The starting design is an antibody Fv set against the NifU N-terminal domain-containing protein of the NIF FeS cluster assembly system, from Clostridiaceae. All structures and effects described here come from computation, and none has been measured by experiment.

Target sequence: MATVPEKLAAYAKMENIMPPDAQCTGCVQGDDRLVILGFKTERKLITEIGYLSSDAKLPILHACMNALCELMKGKAVVTAGLPQRNAIAKLLSDNGTLSEADQSFAIMAELALNYAVCDYASRCKE

Starting design: VH: QVQLQQSGAELMKPGASVKISCKATGYDIRYRRTEWVKQRPGHGLEWIGEILSGVGATNYNEKFKGKATFTADTSSNTAYMQLSSLTSEDSAVYYCARSYNSSYGPFDYWGQGTSVTVSS VL: DIKMTQSPSSMYASLGERVTITCKASQDIDDFLSWFQQKPGKSPKTLIYRASKLLDGVPSRFSGSGSGQDYSLTISSLEYEDMGIYYCLQSYYEPDTFGSGTKLEIK

Computed backbone of the complex, before any changes:
């Protein structure tokens, strides 16, 4: 059974890279950090999802972004629009909660996804 | 097919500025890091820094702060590096390269290099 | 800055020989280590990332190994086209820093 530090390190090192031709994107700034999340869909299901961060090294940020990407692979876009911060925290902790400081990165990841879902919605109206 | 095409060689006078371009094809520069690297004969490779135009961010090696300035034009899919107040120490070949984050491996594609020569 | 000590600084080897080049980081860099090949007059070409992962299109005779502070690039059977200068790069600590290079020649 992996320890909490081992779980965080494993997620931080995952390879959910931004699709080079992402269809829908959301960008979020928190403090001095910026993230962009993007996805592609097929028949309203997320087929590719990834992110790019201004901070290349911060493990909790990358762990949250990768955890979110893993949760969303194969999911319907409508499911992606639901709150995800607690699902992220559950993956990265033993008790389903993160510190207030760490939870801010789960919130940042959720917001990036929410903006990408809004982008998807605006494209569908066209 | 991914390609990075850099601007041509430059012969410059001390004190001038030069702007090197790096045009990307095969991907959107907003969705990758663009790295800049200096190579002087006998001095190996030095990381200058990077630009993440999709998030509007730059990151400079402290050694090059004030010397190098990164910009990008997303409409032409081109990244730029300006070198200011040129001296003979700035004579080098300069490369751009594509990257993700550290976990995905930096520098998977490189430009052909731009030679800058600063006359004495 | 993290110092990357590359060994040897130059070497030559015979075609078909197994070649190993090493890099030592001044601190633990958690496998954030890449290997590059540069031929004369050409830009560098990335071979390996995350210590051991081959980039697409790189021949399988190249492999990377190591952890912590100590890393190796191995060419299982040297070919003529493998001549050039090899560099390592750590990307765990800012600024990213390169090794000084290993010149590989065929005798």
């Amino acid at each position: 059974m992996a320890t909490v530090p081992e779980k965080l390190a494993a997620y931080a090192k995952m390879e959910n890279i931004m699709p080079p031709d992402a269809q829908c994107t959301g960008c979020v700034q928190g403090d001095d950090r910026l993230v962009i999340l993007g996805f592609k869909t097929e028949r309203k299901l997320i087929t590719e999802i990834g992110y790019l961060s201004s901070d290349a090294k911060l493990p909790i940020l990358h762990a949250c972004m990768n955890a979110l990407c893993e949760l969303m692979k194969g999911k319907a876009v409508v499911t992606a629009g639901l709150p995800q911060r607690n699902a992220i925290a559950k993956l990265l902790s033993d008790n389903g909660t993160l510190s207030e400081a760490d939870q801010s990165f789960a919130i940042m990841a959720e917001l990036a996804l929410n903006y990408a879902v809004c982008d998807y919605a605006s494209r569908c109206k066209e | 097919q991914v390609q990075l095409q850099q601007s041509g060689a430059e012969l410059m006078k001390p004190g001038a500025s030069v702007k090197i371009s790096c045009k990307a094809t095969g991907y959107d520069i907003r969705y990758r890091r663009t790295e800049w690297v200096k190579q002087r004969p006998g001095h190996g490779l030095e990381w200058i820094g990077e630009i993440l135009s999709g998030v509007g961010a730059t990151n400079y090696n402290e050694k090059f702060k004030g010397k190098a300035t990164f910009t990008a034009d997303t409409s032409s899919n081109t990244a730029y590096m300006q070198l200011s107040s040129l001296t003979s120490e700035d004579s080098a070949v300069y490369y751009c390269a594509r990257s993700y984050n550290s976990s995905y491996g930096p520098f998977d594609y490189w430009g052909q290099g731009t030679s800058v020569t600063v006359s004495s | 800055d993290i110092k990357m000590t590359q060994s040897p600084s130059s070497m030559y080897a015979s075609l078909g020989e197994r070649v190993t080049i090493t890099c030592k980081a001044s601190q633990d860099i958690d496998d954030f280590l890449s290997w590059f090949q540069q031929k004369p007059g050409k830009s560098p070409k990335t071979l390996i990332y995350r210590a051991s992962k081959l980039l697409d299109g790189v021949p399988s005779r190249f492999s990377g190994s190591g952890s912590g502070q100590d890393y190796s690039l191995t060419i299982s059977s040297l070919e003529y086209e493998d001549m050039g200068i090899y560099y390592c790069l750590q990307s765990y600590y800012e600024p990213d820093t390169f090794g000084s290079g290993t010149k590989l020649e065929i005798k």

Numbering is sequential along each chain. Residues marked VH or VL belong to the binder.

In CDR-H1, VH Tyr31 lies against target Met18, Pro20, Thr25 and Ile36, while VH Arg32 and VH Arg33 hydrogen-bond to the target backbone. CDR-H2 covers a largely hydrophobic patch around target Leu34, Ile36 and Leu52, and VH Tyr100 in CDR-H3 meets target Ile17. The light chain supplies salt bridges, pairing VL Asp30 with target Lys13, VL Lys53 with target Glu15, and VL Asp96 with target Lys57.

## Design 1: VH 103

VH p.Ser103Tyr replaces a CDR-H3 serine that only grazes target Glu15. The change is predicted to diminish binding sharply. No reliable pose emerges, possibly because the loop has no room for an aromatic ring here.

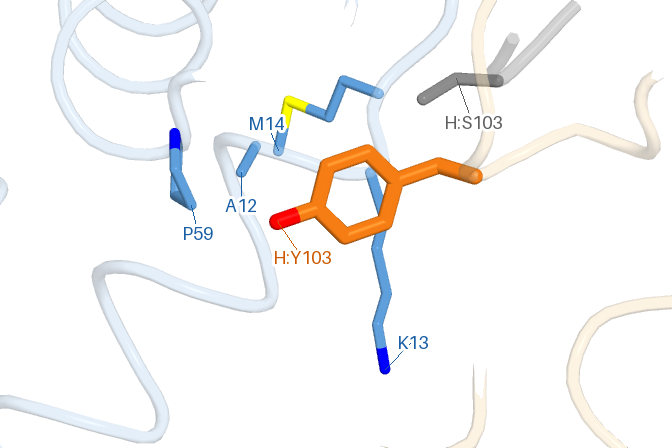
VH p.Ser103Tyr near target Ala12, Lys13, Met14 and Pro59, with the old side chain gray, the new one orange and target residues blue. Throughout, dashed lines are the polar contacts of just the one model drawn; some don't hold up in repeat predictions, and the text doesn't count them.

## Design 2: VH 100 and VL 49

VH p.Tyr100Glu and VL p.Tyr49Ala replace rings that rest on target Ile17 and Glu15, respectively. The result is a poorer predicted binder, and its placement is uncertain. Lost aromatic packing or a new negative charge near target Glu15 could be responsible.

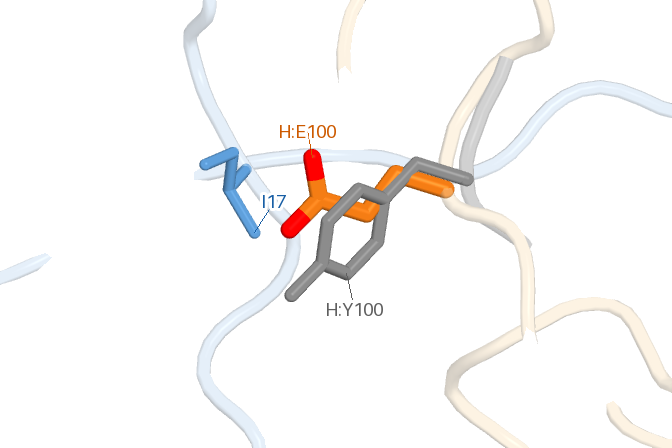
VH p.Tyr100Glu beside target Ile17.

## Design 3: VH 32 and 33

VH p.Arg32Ser and VH p.Arg33Ser shorten neighboring arginines. The first hydrogen-bonds to the backbone of target Met18, while the second bonds to that of target Ser53 and lies against target Ala56. Together they are predicted to be very harmful. The model finds no convincing arrangement, perhaps because serines cannot reach these partners, though neither change can be singled out.

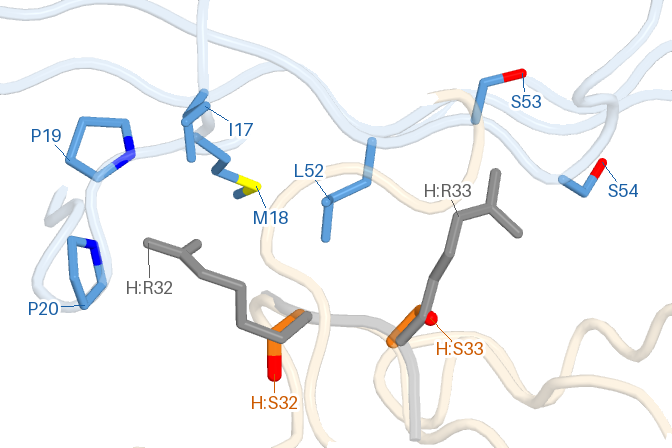
VH p.Arg32Ser and p.Arg33Ser with target Ile17 through Pro20 and Leu52 through Ser54.

## Design 4: VH 32

VH p.Arg32Phe exchanges the arginine bonded to the target Met18 backbone for an aromatic ring. This design is a much better predicted binder and becomes the running best.

The phenylalanine settles against target Ile17 and the pose shifts. VH Tyr31 gains a hydrogen bond to the target Pro20 backbone, and both it and VH Val55 now touch target Leu52. Some contacts go, including the salt bridge from VL Asp30 to target Lys13. A nonpolar ring probably suits this hydrophobic loop better than a charge does, and the reseating may matter as much as the direct contact.

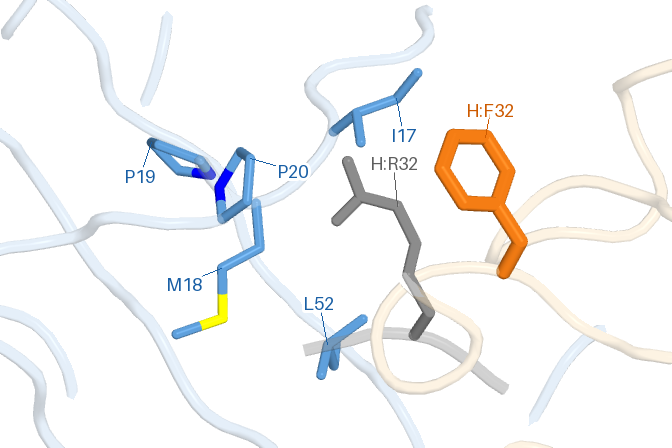
VH p.Arg32Phe among target Ile17, Met18, Pro19, Pro20 and Leu52.

## Design 5: VH 100 and 101

In the running best, VH Tyr100 touches target Glu15 and Ile17, while VH Asn101 hydrogen-bonds to the backbone of target Tyr51 and Ser53 and contacts target Leu52. Combining VH p.Tyr100Lys with VH p.Asn101Leu is predicted to diminish binding greatly. The complex has no dependable pose. Leucine cannot make those side-chain hydrogen bonds and lysine lacks the ring, so either loss may contribute.

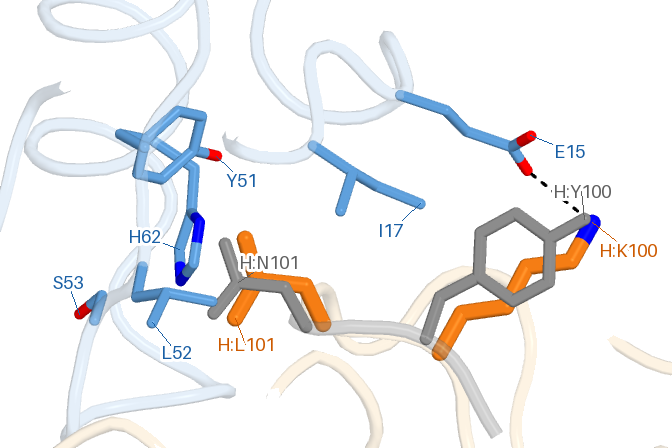
VH p.Tyr100Lys and p.Asn101Leu near target Glu15, Ile17, Tyr51, Leu52 and Ser53.

## Design 6: VH 32 and 103

VH p.Phe32Leu alters the contact with target Ile17. It comes with VH p.Ser103Thr, at a serine that now hydrogen-bonds to the target Ala56 backbone through both its main chain and its hydroxyl. Conservative as they look, the changes are predicted to be very harmful. The binder cannot be placed with confidence. Leucine may fit less well than a flat ring, or threonine's extra methyl may crowd a close backbone approach.

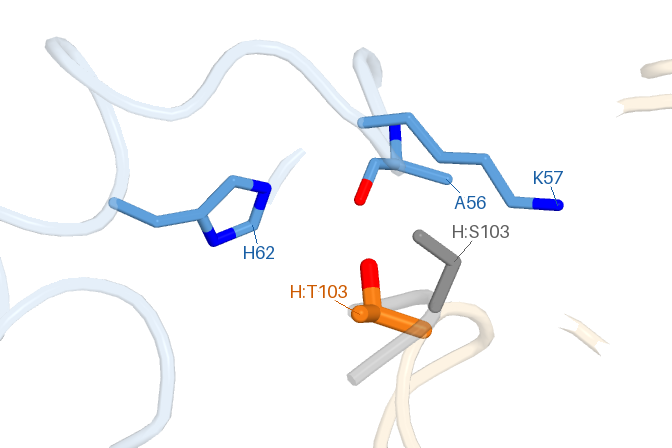
VH p.Ser103Thr near target Ala56, Lys57 and His62.

## Design 7: VH 32 and 55

VH p.Phe32Met replaces the ring on target Ile17, and VH p.Val55Tyr enlarges a residue nestled among target Leu34, Ile36, Leu52 and Ser54. The design is a far poorer predicted binder.

The pose moves, leaving methionine only brushing target Met18, Pro20 and Leu52. Tyrosine reaches target Cys27 and keeps Leu34 and Ile36, but misses Leu52 and Ser54. VH Tyr31 also lets go of target Pro20 and Leu52. Either change could have undone the seating gained in design 4.

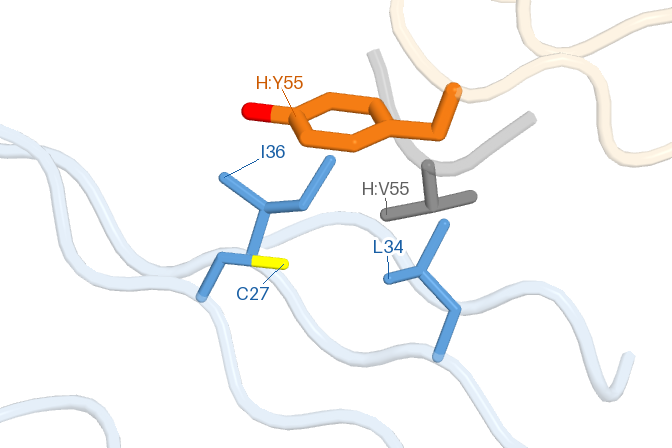
VH p.Val55Tyr with target Cys27, Leu34 and Ile36, the old binder laid onto the new pose.

## Design 8: VH 55 and 104

VH p.Val55Trp puts a larger ring at the same hydrophobic patch, and VH p.Tyr104Asp replaces a tyrosine lying on target Ala12 and Lys13. A large drop in binding is predicted. With no trustworthy pose, excess bulk at the first site and lost packing at the second are both plausible causes.

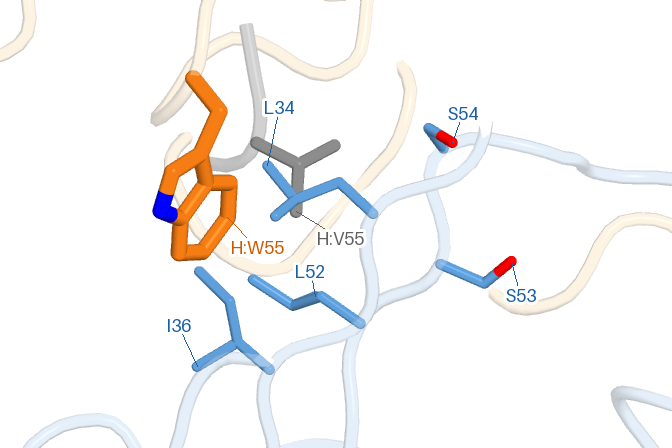
VH p.Val55Trp near target Leu34, Ile36 and Leu52 through Ser54, the variant laid onto the earlier design's pose.

## Design 9: VL 91

VL p.Ser91Trp changes a CDR-L3 residue whose backbone hydrogen-bonds to target Lys57. It is predicted to be highly harmful. Tryptophan hardly meets that lysine, and VH Tyr100 loses target Ile17. A main-chain bond can evidently depend on the side chain, perhaps because a small one allows a close approach.

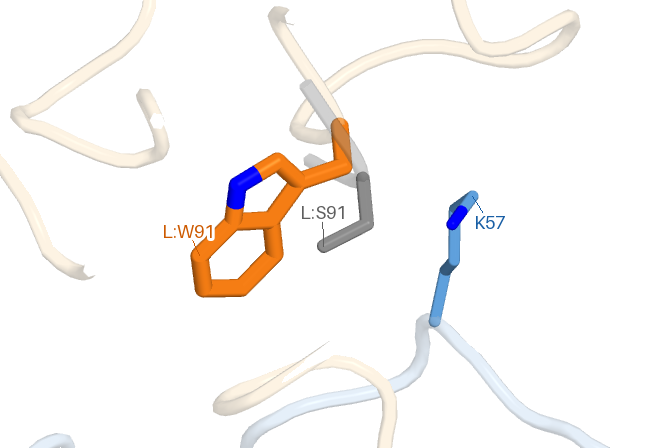
VL p.Ser91Trp beside target Lys57.

## Design 10: VH 101 and VL 91

VH p.Asn101Gln lengthens the amide bonded to the backbone of target Tyr51 and Ser53, while VL p.Ser91Asp adds a charge at the residue bonded to target Lys57. The pair gives a much poorer predicted binder. Glutamine touches target Tyr51 and Leu52 without the hydrogen bonds, and aspartate only skims the lysine, forming no salt bridge. Both sites appear to need exact geometry, although their effects are not separated.

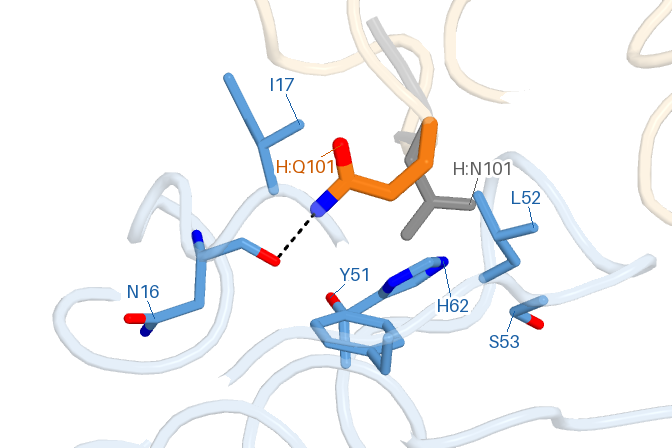
VH p.Asn101Gln near target Ile17, Tyr51, Leu52, Ser53 and His62.

## Design 11: VH 101

VH p.Asn101Asp keeps the shape of the asparagine bonded to target Tyr51 and Ser53 but makes it acidic. This alone is predicted to diminish binding severely, and the docking becomes uncertain. Aspartate cannot donate hydrogen bonds to backbone carbonyls, which suggests that the amide matters as well as its size.

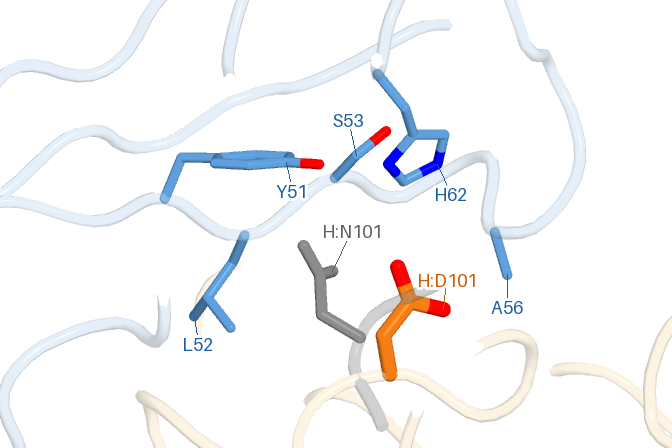
VH p.Asn101Asp with target Tyr51, Leu52, Ser53, Ala56 and His62.

## Design 12: VL 50

VL p.Arg50Lys replaces a CDR-L2 arginine that lies against target Lys13, close to its like charge. The design is a far poorer predicted binder.

Locally the lysine looks favorable, with a salt bridge to target Glu15 and a hydrogen bond to the target Lys13 backbone. However, VH Tyr31 loses its bond to target Pro20 and its contact with Leu52, and VH Asn101 loses its bond to target Ser53. These distant losses may outweigh the local gain.

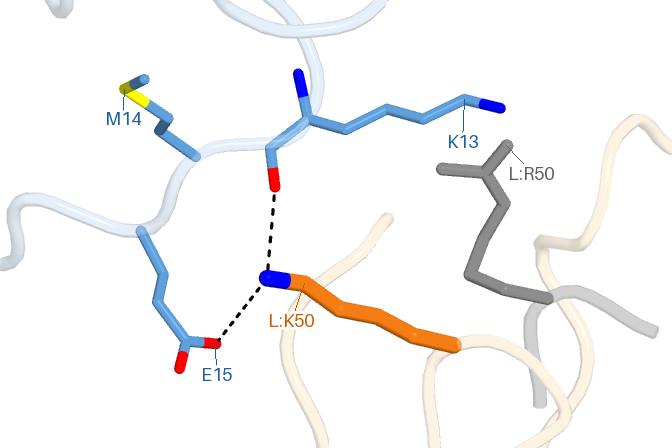
VL p.Arg50Lys beside target Lys13, Met14 and Glu15.

## Design 13: VH 55 and 102

VH p.Val55Leu extends the side chain on target Leu34, Ile36, Leu52 and Ser54, and VH p.Ser102Asn replaces a serine touching target His62. The combination is predicted to boost binding, and both changes enter the running best.

Leucine keeps valine's contacts and adds target Ser53. Asparagine stays on target His62 and hydrogen-bonds to the backbone of target Ala12 and Met14. VL Asp30 regains its salt bridge with target Lys13, which now lies against VL Phe32 instead of VL Arg50. Fuller packing and new backbone bonds may both help, but the credit cannot be divided.

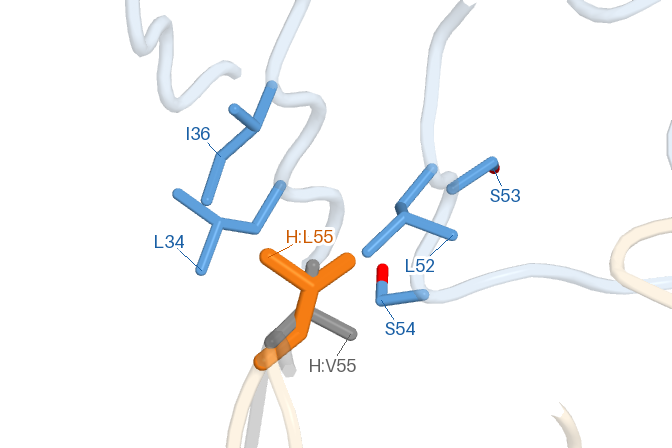
VH p.Val55Leu among target Leu34, Ile36, Leu52, Ser53 and Ser54.

## Design 14: VH 106

VH p.Pro106Ile changes a CDR-H3 proline that has no lasting contact with the target. The change is predicted to be very harmful. Isoleucine makes no steady contact either, yet VH Ser103 loses its bonds to target Ala56 and VH Tyr104 leaves target Lys13. The rigid proline probably holds the loop in shape.

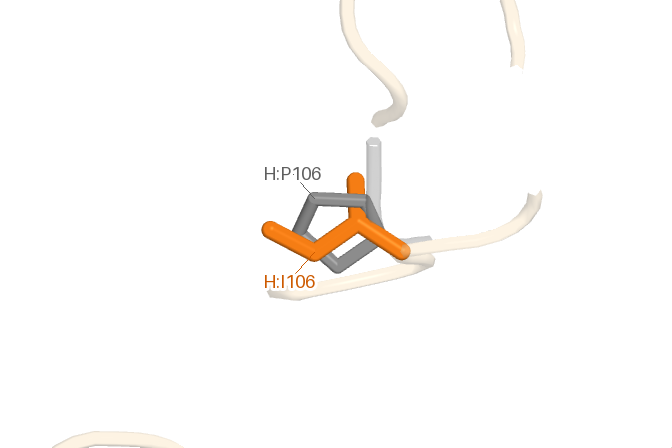
VH p.Pro106Ile, with no target residue close enough to be drawn.

## Design 15: VL 32

VL p.Phe32Tyr adds a hydroxyl to the CDR-L1 ring resting on target Lys13. It is predicted to be helpful and is carried into the running best. Tyrosine touches the same lysine and nothing new, so the contacts do not explain the gain.

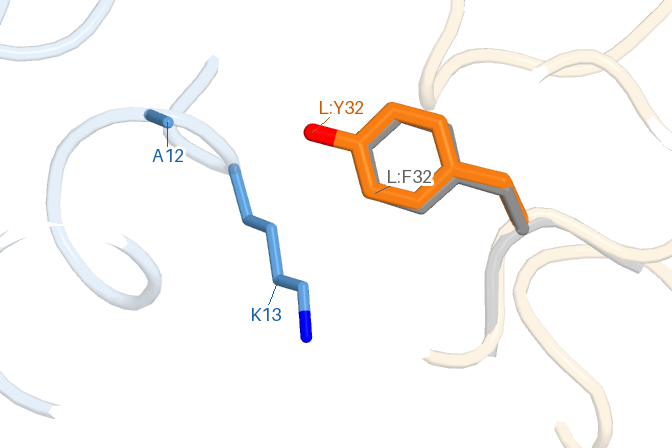
VL p.Phe32Tyr beside target Ala12 and Lys13.

## Design 16: VH 102

VH p.Asn102Gln lengthens the amide that bonds to the backbone of target Ala12 and Met14 and touches target His62. This makes a poorer predicted binder. Glutamine turns to target Lys57 and bonds to its backbone instead. VH Tyr100 gains backbone partners, but VH Tyr31 loses target Met18 and its bond to Pro20. Asparagine's shorter reach seems to match the site better.

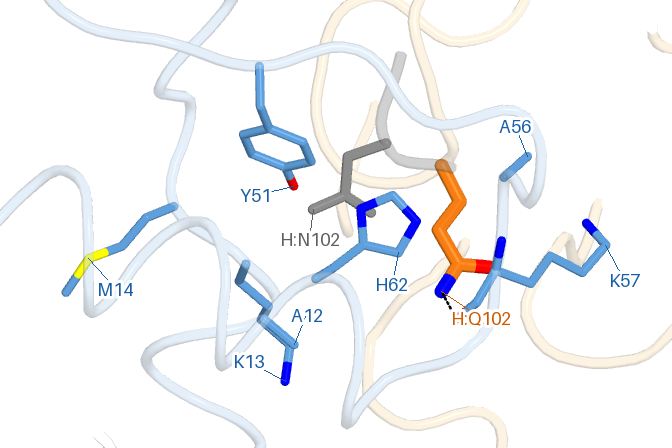
VH p.Asn102Gln near target Ala12, Met14, Lys57 and His62.

## Design 17: VH 101

VH p.Asn101Tyr puts a ring in place of the amide bonded to target Tyr51 and Ser53. Binding is predicted to diminish greatly. Tyrosine retains only the contact with target Leu52, and neighboring VH Asn102 loses its bond to target Ala12. As with the other replacements here, the likely problem is the loss of a short amide that fits the strand's backbone.

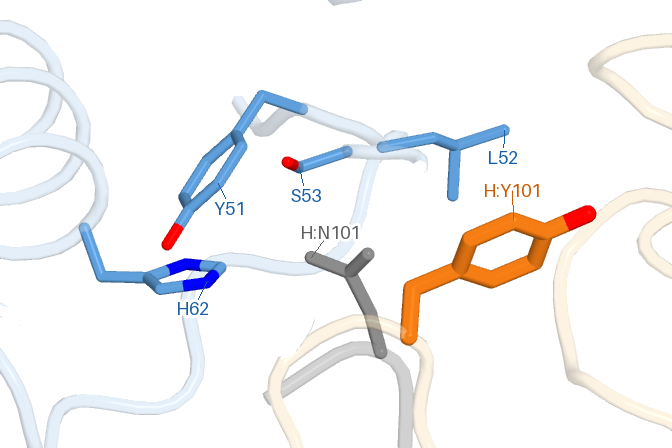
VH p.Asn101Tyr with target Tyr51, Leu52, Ser53 and His62.

## What the target favors

Design 15 is the best overall, a far better predicted binder than the start, with a confidently modelled interface. It carries VH p.Arg32Phe, VH p.Val55Leu, VH p.Ser102Asn and VL p.Phe32Tyr.

Final design: VH: QVQLQQSGAELMKPGASVKISCKATGYDIRYFRTEWVKQRPGHGLEWIGEILSGLGATNYNEKFKGKATFTADTSSNTAYMQLSSLTSEDSAVYYCARSYNNSYGPFDYWGQGTSVTVSS VL: DIKMTQSPSSMYASLGERVTITCKASQDIDDYLSWFQQKPGKSPKTLIYRASKLLDGVPSRFSGSGSGQDYSLTISSLEYEDMGIYYCLQSYYEPDTFGSGTKLEIK

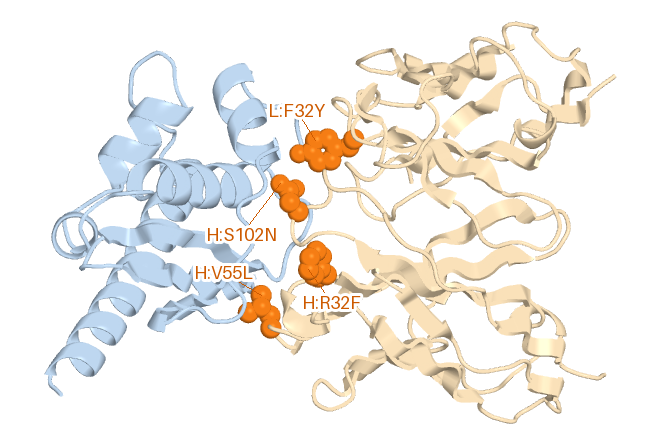
The whole final complex, with the target pale blue, the binder pale orange and side chains that differ from the start as orange spheres.

The predictions favor a CDR-H3 that hydrogen-bonds to exposed target backbone through short polar side chains. VH Asn101 pairs with target Tyr51 and Ser53, VH Asn102 with target Ala12 and Met14, and VH Ser103 with target Ala56, while VH Pro106 appears to support the loop.

Around this core, they favor a medium aliphatic residue at VH 55 for target Leu34, Ile36 and Leu52, and tyrosines at VH 31 and VH 100 along the target loop from Glu15 to Pro20. Phenylalanine is preferred at VH 32, perhaps for its effect on seating, since it is not among the final design's main contacts. Target Lys13 is met by VH Tyr104, VL Tyr32 and VL Asp30, target Glu15 by VL Arg50, and target Lys57 by VL Ser91 and VL Asp96.

The predictions argue against bulk at VH 103 or VL 91, any of the tested replacements for VH Asn101, a longer amide at VH 102 and removal of the loop proline. Large rings at VH 55 are also suspect, though they appear only alongside other changes. A new salt bridge is not expected to pay if it disturbs backbone hydrogen bonds elsewhere.